# Designing a minibinder against Caulobacter FlgC

Target, the flagellar basal-body rod protein FlgC from an unclassified Caulobacter: MSKIGHGDGGGAAIAASALRAQQGRMRVIAENMANANSTGSTPGAEPYRRQIPVFEVKDLGEGQGVEMSRVRPDPSPFPKAYEPGHPAADAAGYVLTPNVNGLAEGLDMKQAMRAYEANLNVLENLDAMEKSTLSLLDKT

Starting binder, 63 residues: MEEIIEEAKEFYEEYVKKYDEEIALAIAVMKLYSLVKENGIEFTKEVIEEIDEAAEELVEELQ

A model of the two together, with the target as the first chain:
């Protein structure tokens, strides 16, 4: 057993970890978008709070990858809307609304899509490079 | 939704030939999210549930 005798699949494992992290990121963004209008159901109740993915380095044994280890709530304040007939309206007629910005979430989704595509391309390029290297070794 | 789910399932079938099931599933699910965004479909709780159900269906079909 050698800690230096790695190589095959090391870059692929790193890229795969990045793909799984991007899947988690996309899920969080999608849930934020799905809840952009999710108000509370009693007067003055807090609405859905935007979630933020947290990424951490993951030791893969042959290198360092990433993982989405958890989510954390966005601490930004909830906007208010004047809707006195709303079930969640307070005594003054104001409803707290989610701190989700649909345009910002849409941009974040596009960034996650680009990262996904980049990591997928890395996996495919590593596979192609591995086949090419094996071909050279076979011609001895 | 049915069309994009089918497209993502085809994507899964392609990648499961090259990579393990966990990786191929992640690739397909992210393809689903991308197709939803590209087709202008709003991410609602129902849409996310459909994505989750499609992912579970792919896992079960392999068994």
């Amino acid at each position: 057993m050698s800690k230096i005798g790695h190589g095959d699949g090391g870059g692929a494992a790193i890229a795969a970890s990045a793909l799984r992290a991007q899947q988690g990121r996309m899920r969080v963004i999608a849930e934020n978008m799905a809840n952009a209008n999710s108000t509370g159901s009693t007067p003055g109740a807090e609405p859905y709070r935007r979630q933020i993915p947290v990424f951490e380095v993951k030791d893969l044994g042959e290198g360092q990858g990433v993982e989405m280890s958890r989510v954390r709530p966005d601490p930004s304040p909830f906007p208010k809307a004047y809707e006195p007939g709303h079930p969640a309206a307070d005594a003054a007629g104001y409803v707290l609304t989610p701190n989700v910005n649909g345009l910002a979430e849409g941009l974040d989704m596009k960034q996650a899509m680009r990262a996904y595509e980049a990591n997928l391309n890395v996996l495919e390029n590593l596979d192609a490079m591995e086949k090419s290297t094996l071909s050279l070794l076979d011609k001895t | 939704m049915e069309e994009i789910i089918e497209e993502a399932k085809e994507f899964y079938e392609e990648y499961v030939k090259k990579y393990d099931e966990e990786i191929a599933l992640a690739i397909a699910v992210m393809k689903l999210y991308s197709l939803v965004k590209e087709n202008g479909i709003e991410f609602t709780k129902e849409v996310i549930e459909e994505i989750d159900e499609a992912a579970e269906e792919l896992v079960e079909e392999l068994q």

The site is mostly helical, spanning target residues Ala16 to Ala34 and Gly106 to Asp127, with Lys3 and Ile4 in a loop. All structures and binding outcomes here come from computation rather than experiment. Each step edits the baseline, the best design so far. Residues belong to the binder unless marked as the target's.

## Step 1

What follows from methionine in place of both Tyr19 and Thr44?

Predicted affinity falls sharply, and no reliable pose emerges. Both are loop residues: Thr44 only grazes target Ala34, while Tyr19 packs against target Leu123 and hydrogen-bonds to its backbone. Methionine lacks tyrosine's hydroxyl, a possible cause, though neither edit is isolated.

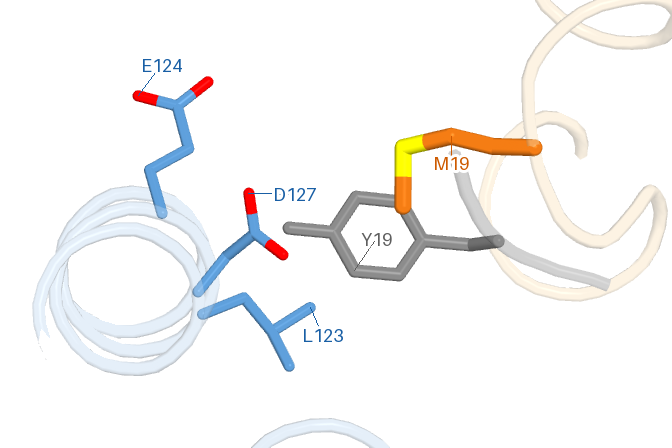
Methionine in place of Tyr19, overlaid on the baseline pose near target Leu123, Glu124 and Asp127, with the old side chain gray, the new orange and target residues blue. Dashes in these pictures mark polar contacts in a single prediction; the discussion ignores those that don't recur across predictions.

## Step 2

How about phenylalanine in place of Met30 and serine in place of Thr44?

Predicted affinity decreases, and the pose becomes uncertain. Met30, on helix 2, nestles among target Leu19, Gln22, Gln23, Met26 and Tyr116. A rigid ring may fit there less well than a flexible chain, but the serine could also contribute.

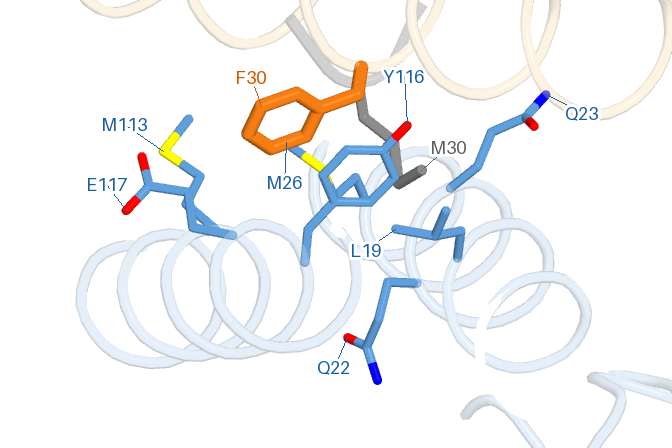
Phenylalanine in place of Met30, among target Leu19, Met26 and Tyr116.

## Step 3

What happens with histidine in place of Tyr33 and glycine in place of Ser34?

Predicted affinity falls steeply, leaving no dependable pose. On helix 2, Tyr33 lies against target Met26, Arg27 and Ala30, and Ser34 against target Met113. Histidine offers less surface and glycine tends to loosen helices, so either could be responsible.

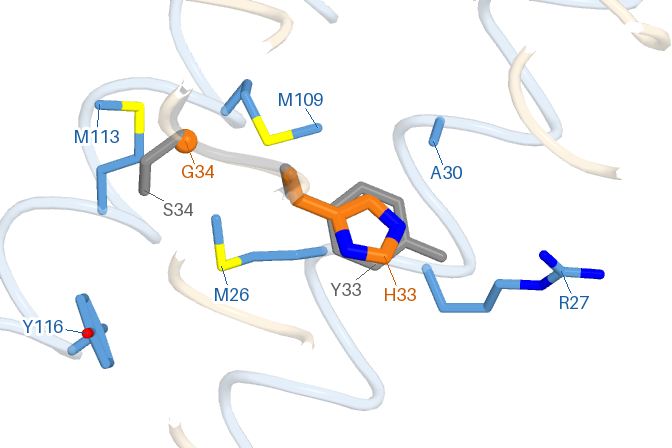
Histidine and glycine in place of Tyr33 and Ser34, near target Met26, Arg27 and Met113.

## Step 4

And aspartate in place of Tyr33, alone?

There is a large decrease in predicted affinity, with no settled pose. Although target Arg27 is positive, a short carboxylate probably cannot replace a broad ring covering target Met26 and Ala30.

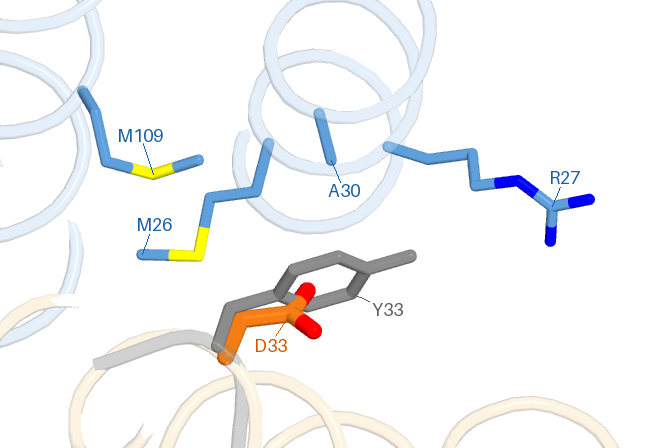
Aspartate in place of Tyr33, overlaid on the baseline pose by target Met26, Arg27 and Ala30.

## Step 5

What comes of methionine in place of Ile27 and tyrosine in place of Met30?

Predicted affinity falls far, and the binder cannot be placed reliably. Ile27, on helix 2, packs against target Tyr116 and Leu120 and forms a backbone hydrogen bond to the former. Disturbed packing there or crowding at position 30 could explain the loss.

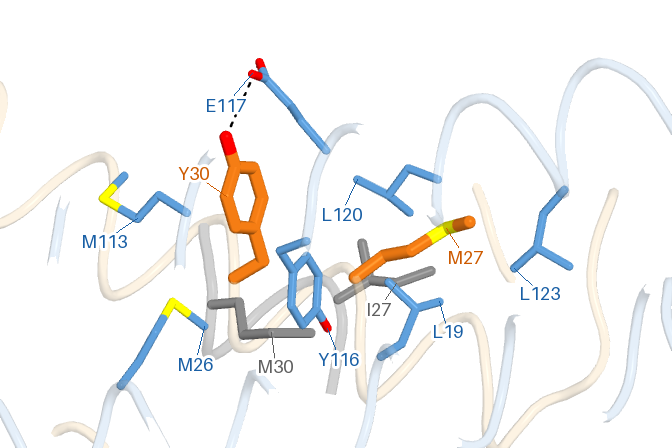
Methionine and tyrosine in place of Ile27 and Met30, near target Met26, Tyr116 and Leu120.

## Step 6

What about histidine in place of Tyr33 with methionine in place of Lys45?

Predicted affinity decreases greatly, and the pose is unresolved. Besides shrinking the ring at position 33, this removes the amine of Lys45, a helix 3 residue that hydrogen-bonds to target Asn35. Their shares cannot be separated.

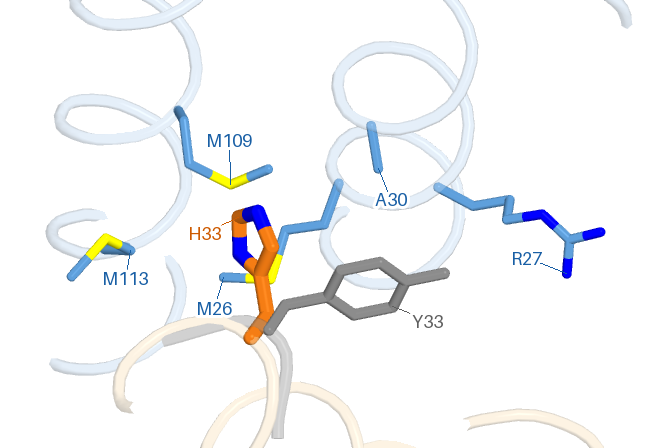
Histidine in place of Tyr33, overlaid on the baseline pose near target Met26, Arg27 and Ala30.

## Step 7

How does the binder fare with asparagine in place of Tyr15 and phenylalanine in place of Ala26?

Predicted affinity falls. Tyr15, on helix 1, packs against target Leu120 and Glu124 and hydrogen-bonds to the latter; the shorter asparagine makes no lasting contact. Phe26 reaches target Arg20 from helix 2, but Lys37 loses target Met109. The lost packing may outweigh the gain.

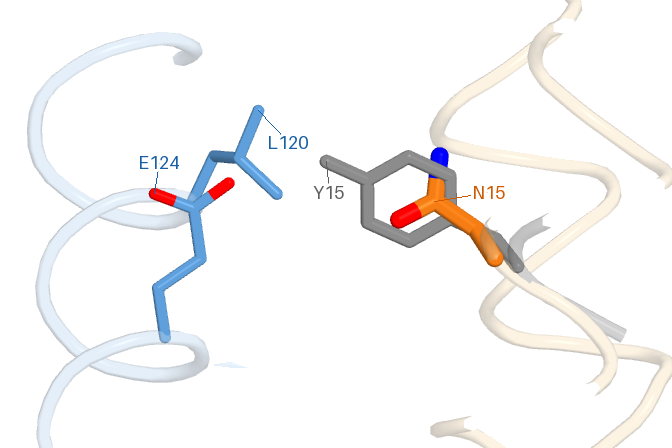
Asparagine in place of Tyr15, by target Leu120 and Glu124.

## Step 8

What does leucine in place of Lys45 do by itself?

Predicted affinity falls heavily, with no trustworthy pose. Leucine cannot hydrogen-bond to target Asn35, which suggests that a polar side chain suits this spot, although one bond hardly explains so large an effect.

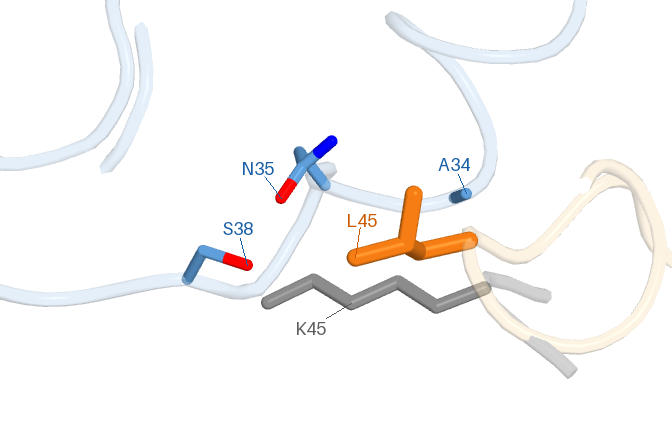
Leucine in place of Lys45, overlaid on the baseline pose beside target Ala34, Asn35 and Ser38.

## Step 9

What results from lysine in place of Glu13 and threonine in place of Ala26?

Predicted affinity rises, and this becomes the baseline. Where alanine only brushes target Gln23, threonine packs against target Leu19, Arg20 and Gln23, plausibly filling a small gap. Position 13, on helix 1, makes no stable contact either way, but the charge reversal could act indirectly.

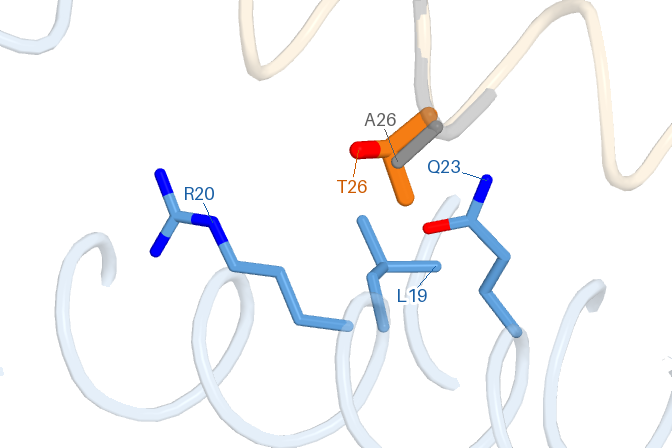
Threonine in place of Ala26, beside target Leu19, Arg20 and Gln23.

## Step 10

What is the effect of leucine in place of Phe43?

Predicted affinity decreases. This loop residue keeps target Ala30 and Met109 but loses target Met33 and a backbone hydrogen bond with target Ala34. Elsewhere some contacts form, while Phe11, Thr26 and Met30 each lose one. Leucine seems too small for this greasy patch.

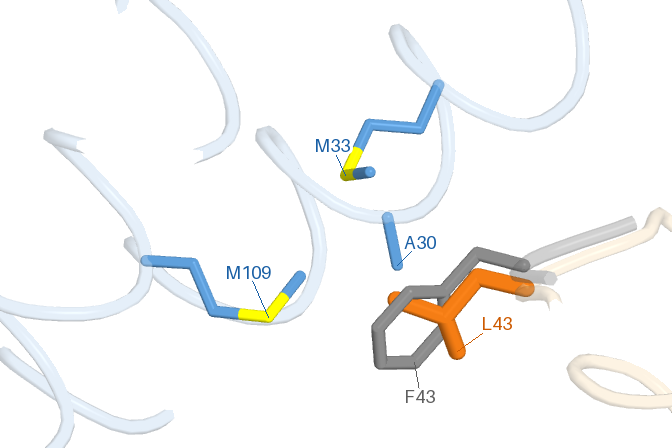
Leucine in place of Phe43, against target Ala30, Met33 and Met109.

## Step 11

What happens with phenylalanine in place of Tyr15 and tyrosine in place of Glu22?

The pair makes predicted affinity fall. Phe15 keeps target Leu120 but loses both packing and hydrogen bonding with target Glu124. On helix 2, Tyr22 trades a salt bridge with target Arg20 for packing and a hydrogen bond. Either change might be costly.

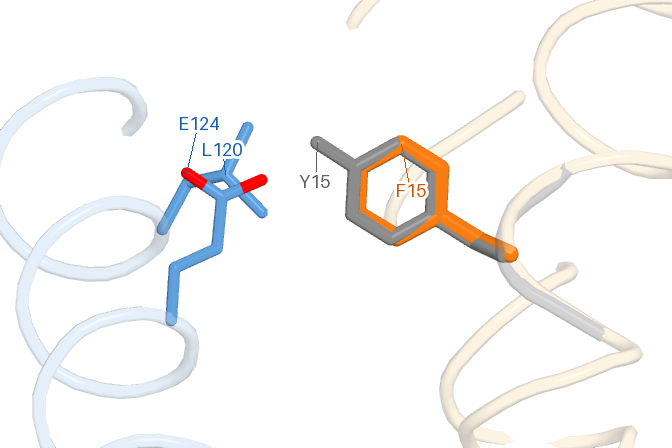
Phenylalanine in place of Tyr15, near target Leu120 and Glu124.

## Step 12

How about alanine in place of Lys18 and lysine in place of Tyr19?

Predicted affinity decreases sharply, and no clear pose remains. Lys18, on helix 1, merely skims the target, whereas Tyr19 packs against target Ile4 and Leu123 and bonds to the latter's backbone. As in step 1, losing the tyrosine is the likelier, though unproven, cause.

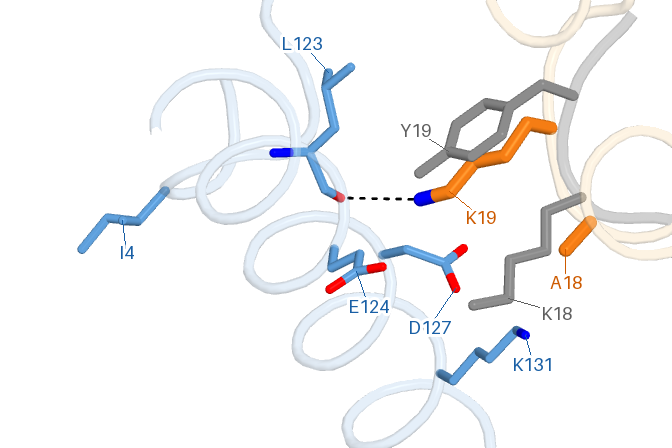
Alanine and lysine in place of Lys18 and Tyr19, near target Ile4, Leu123 and Glu124.

## Step 13

What does lysine in place of Met30 bring?

A steep fall in predicted affinity. Lysine forms a salt bridge with target Glu117 but abandons target Leu19, Gln22 and Gln23. Despite some gains elsewhere, Phe11 and Tyr15 lose target Leu120, and Tyr15 its hydrogen bond. The charge appears to leave methionine's pocket and unsettle the interface.

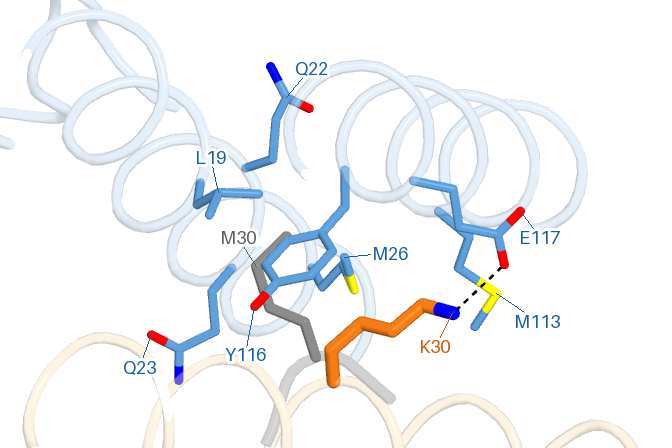
Lysine in place of Met30, near target Met26, Tyr116 and Glu117.

## Step 14

What follows from methionine in place of Ile23 and proline in place of Val29?

Predicted affinity falls markedly. These helix 2 positions still touch target Ala16 and Gln23, respectively, but Thr26, Ile27 and Ser34 each lose a contact. Proline lacks a backbone NH and may distort the helix, though it is not tested alone.

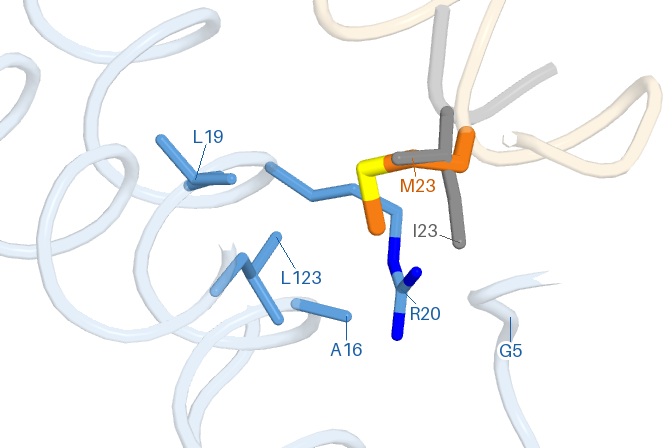
Methionine in place of Ile23, near target Ala16, Leu19 and Arg20.

## Step 15

And arginine in place of Met30?

Predicted affinity decreases greatly, without a reliable pose. As with lysine, a charge seems poorly suited to the space between target Leu19, Met26 and Tyr116.

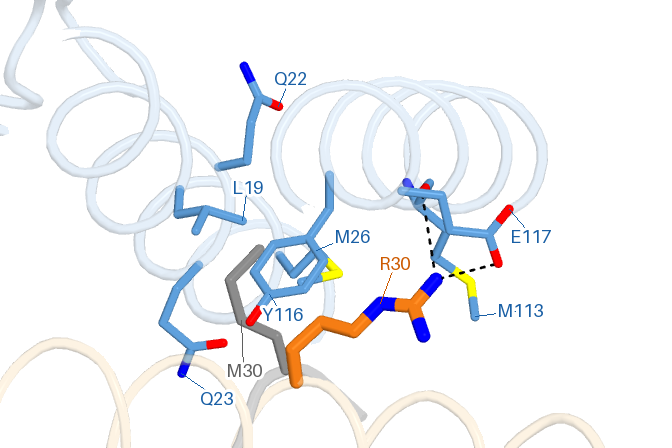
Arginine in place of Met30, among target Leu19, Met26, Tyr116 and Glu117.

## Step 16

What comes of phenylalanine in place of Lys37?

Predicted affinity increases, and the edit joins the baseline. From helix 2, lysine packs against target Met109, Lys110 and Met113; the ring keeps these and adds target Met33 and Gly106. It probably complements the methionines better while removing a positive charge beside target Lys110.

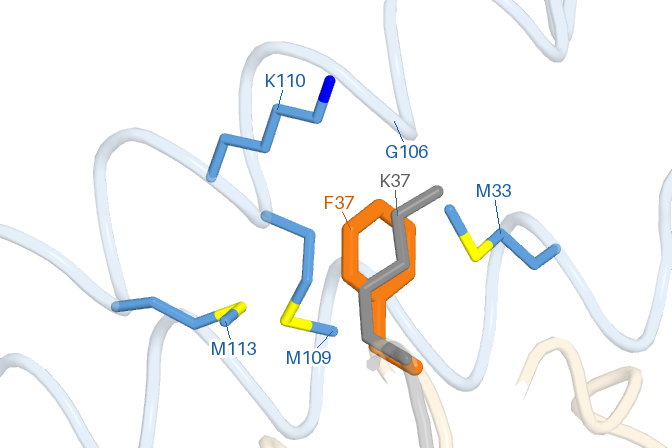
Phenylalanine in place of Lys37, among target Met33, Met109, Lys110 and Met113.

## Step 17

What about leucine in place of both Tyr33 and Phe37?

Predicted affinity falls a long way, and the pose is indeterminate. Both rings rest on the target's methionine-rich surface. Greasiness alone apparently cannot replace their size and shape, though one edit may dominate.

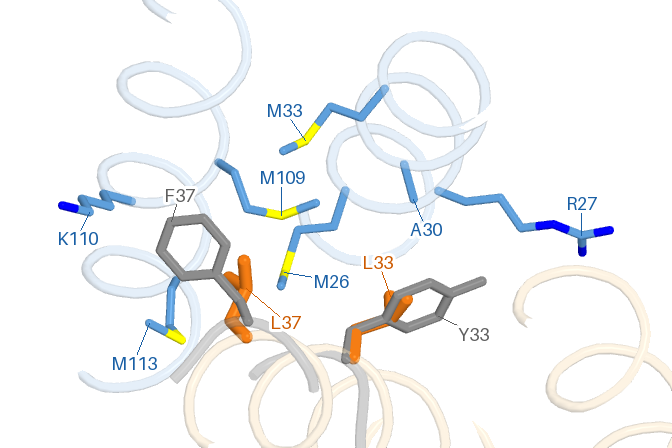
Leucine in place of Tyr33 and Phe37, near target Met26, Met109 and Met113.

## Step 18

What happens with tryptophan in place of Tyr15 and leucine in place of Ile23?

Predicted affinity rises, and both edits are kept. Trp15 gives up the hydrogen bond to target Glu124 but packs against it, target Leu120 and now target Leu123. Leu23 still touches target Ala16. Lys18 gains a salt bridge with target Glu124, although Glu14 nears that same acid and Val29 loses target Gln23. The wider ring plausibly helps, but shares the credit with leucine.

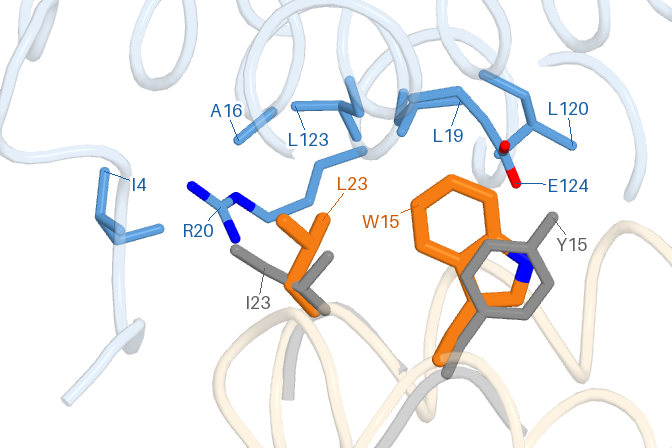
Tryptophan and leucine in place of Tyr15 and Ile23, near target Ala16, Leu120, Leu123 and Glu124.

## Step 19

What does tryptophan in place of Phe43 do?

Predicted affinity is essentially unchanged, so the baseline keeps phenylalanine. Tryptophan retains target Ala30, Met33 and Met109 and adds target Ala34. Phenylalanine seems already large enough.

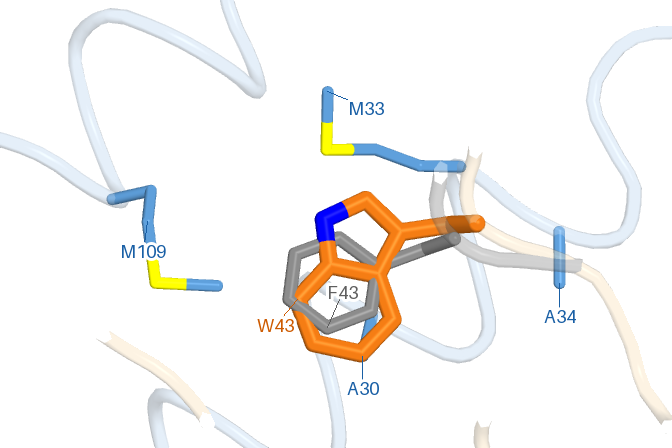
Tryptophan in place of Phe43, by target Ala30, Met33, Ala34 and Met109.

## The final design

The best design comes from step 18 and carries Lys13, Trp15, Leu23, Thr26 and Phe37. Its interface is confidently modelled, and its predicted affinity is far above that of the start.

Final sequence: MEEIIEEAKEFYKEWVKKYDEELALTIAVMKLYSLVFENGIEFTKEVIEEIDEAAEELVEELQ

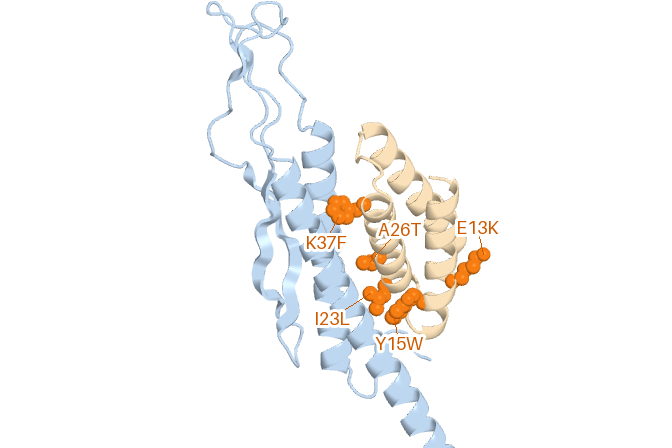
The final complex, with the target pale blue, the binder pale orange and the changed side chains as orange spheres.

## What the target wants

The predictions favor close nonpolar packing along the target's helices. Helix 2 supplies the center: flexible, uncharged Met30 between target Leu19, Met26 and Tyr116, and aromatic Tyr33 and Phe37 over the methionine-rich surface. Position 43 extends that cover with phenylalanine or tryptophan.

On evidence from paired edits, they also favor a broad ring at 15 and tyrosine at 19 around target Leu120 and Leu123, with compact threonine at 26. Lys45 is worth retaining, although its hydrogen bond is absent from the final model.

The predictions disfavor positive charge at 30, even with a salt bridge, aspartate at 33, and leucine at 43 or 45. Less certainly, they argue against rings at 30, histidine or leucine at 33, and proline or glycine within helix 2.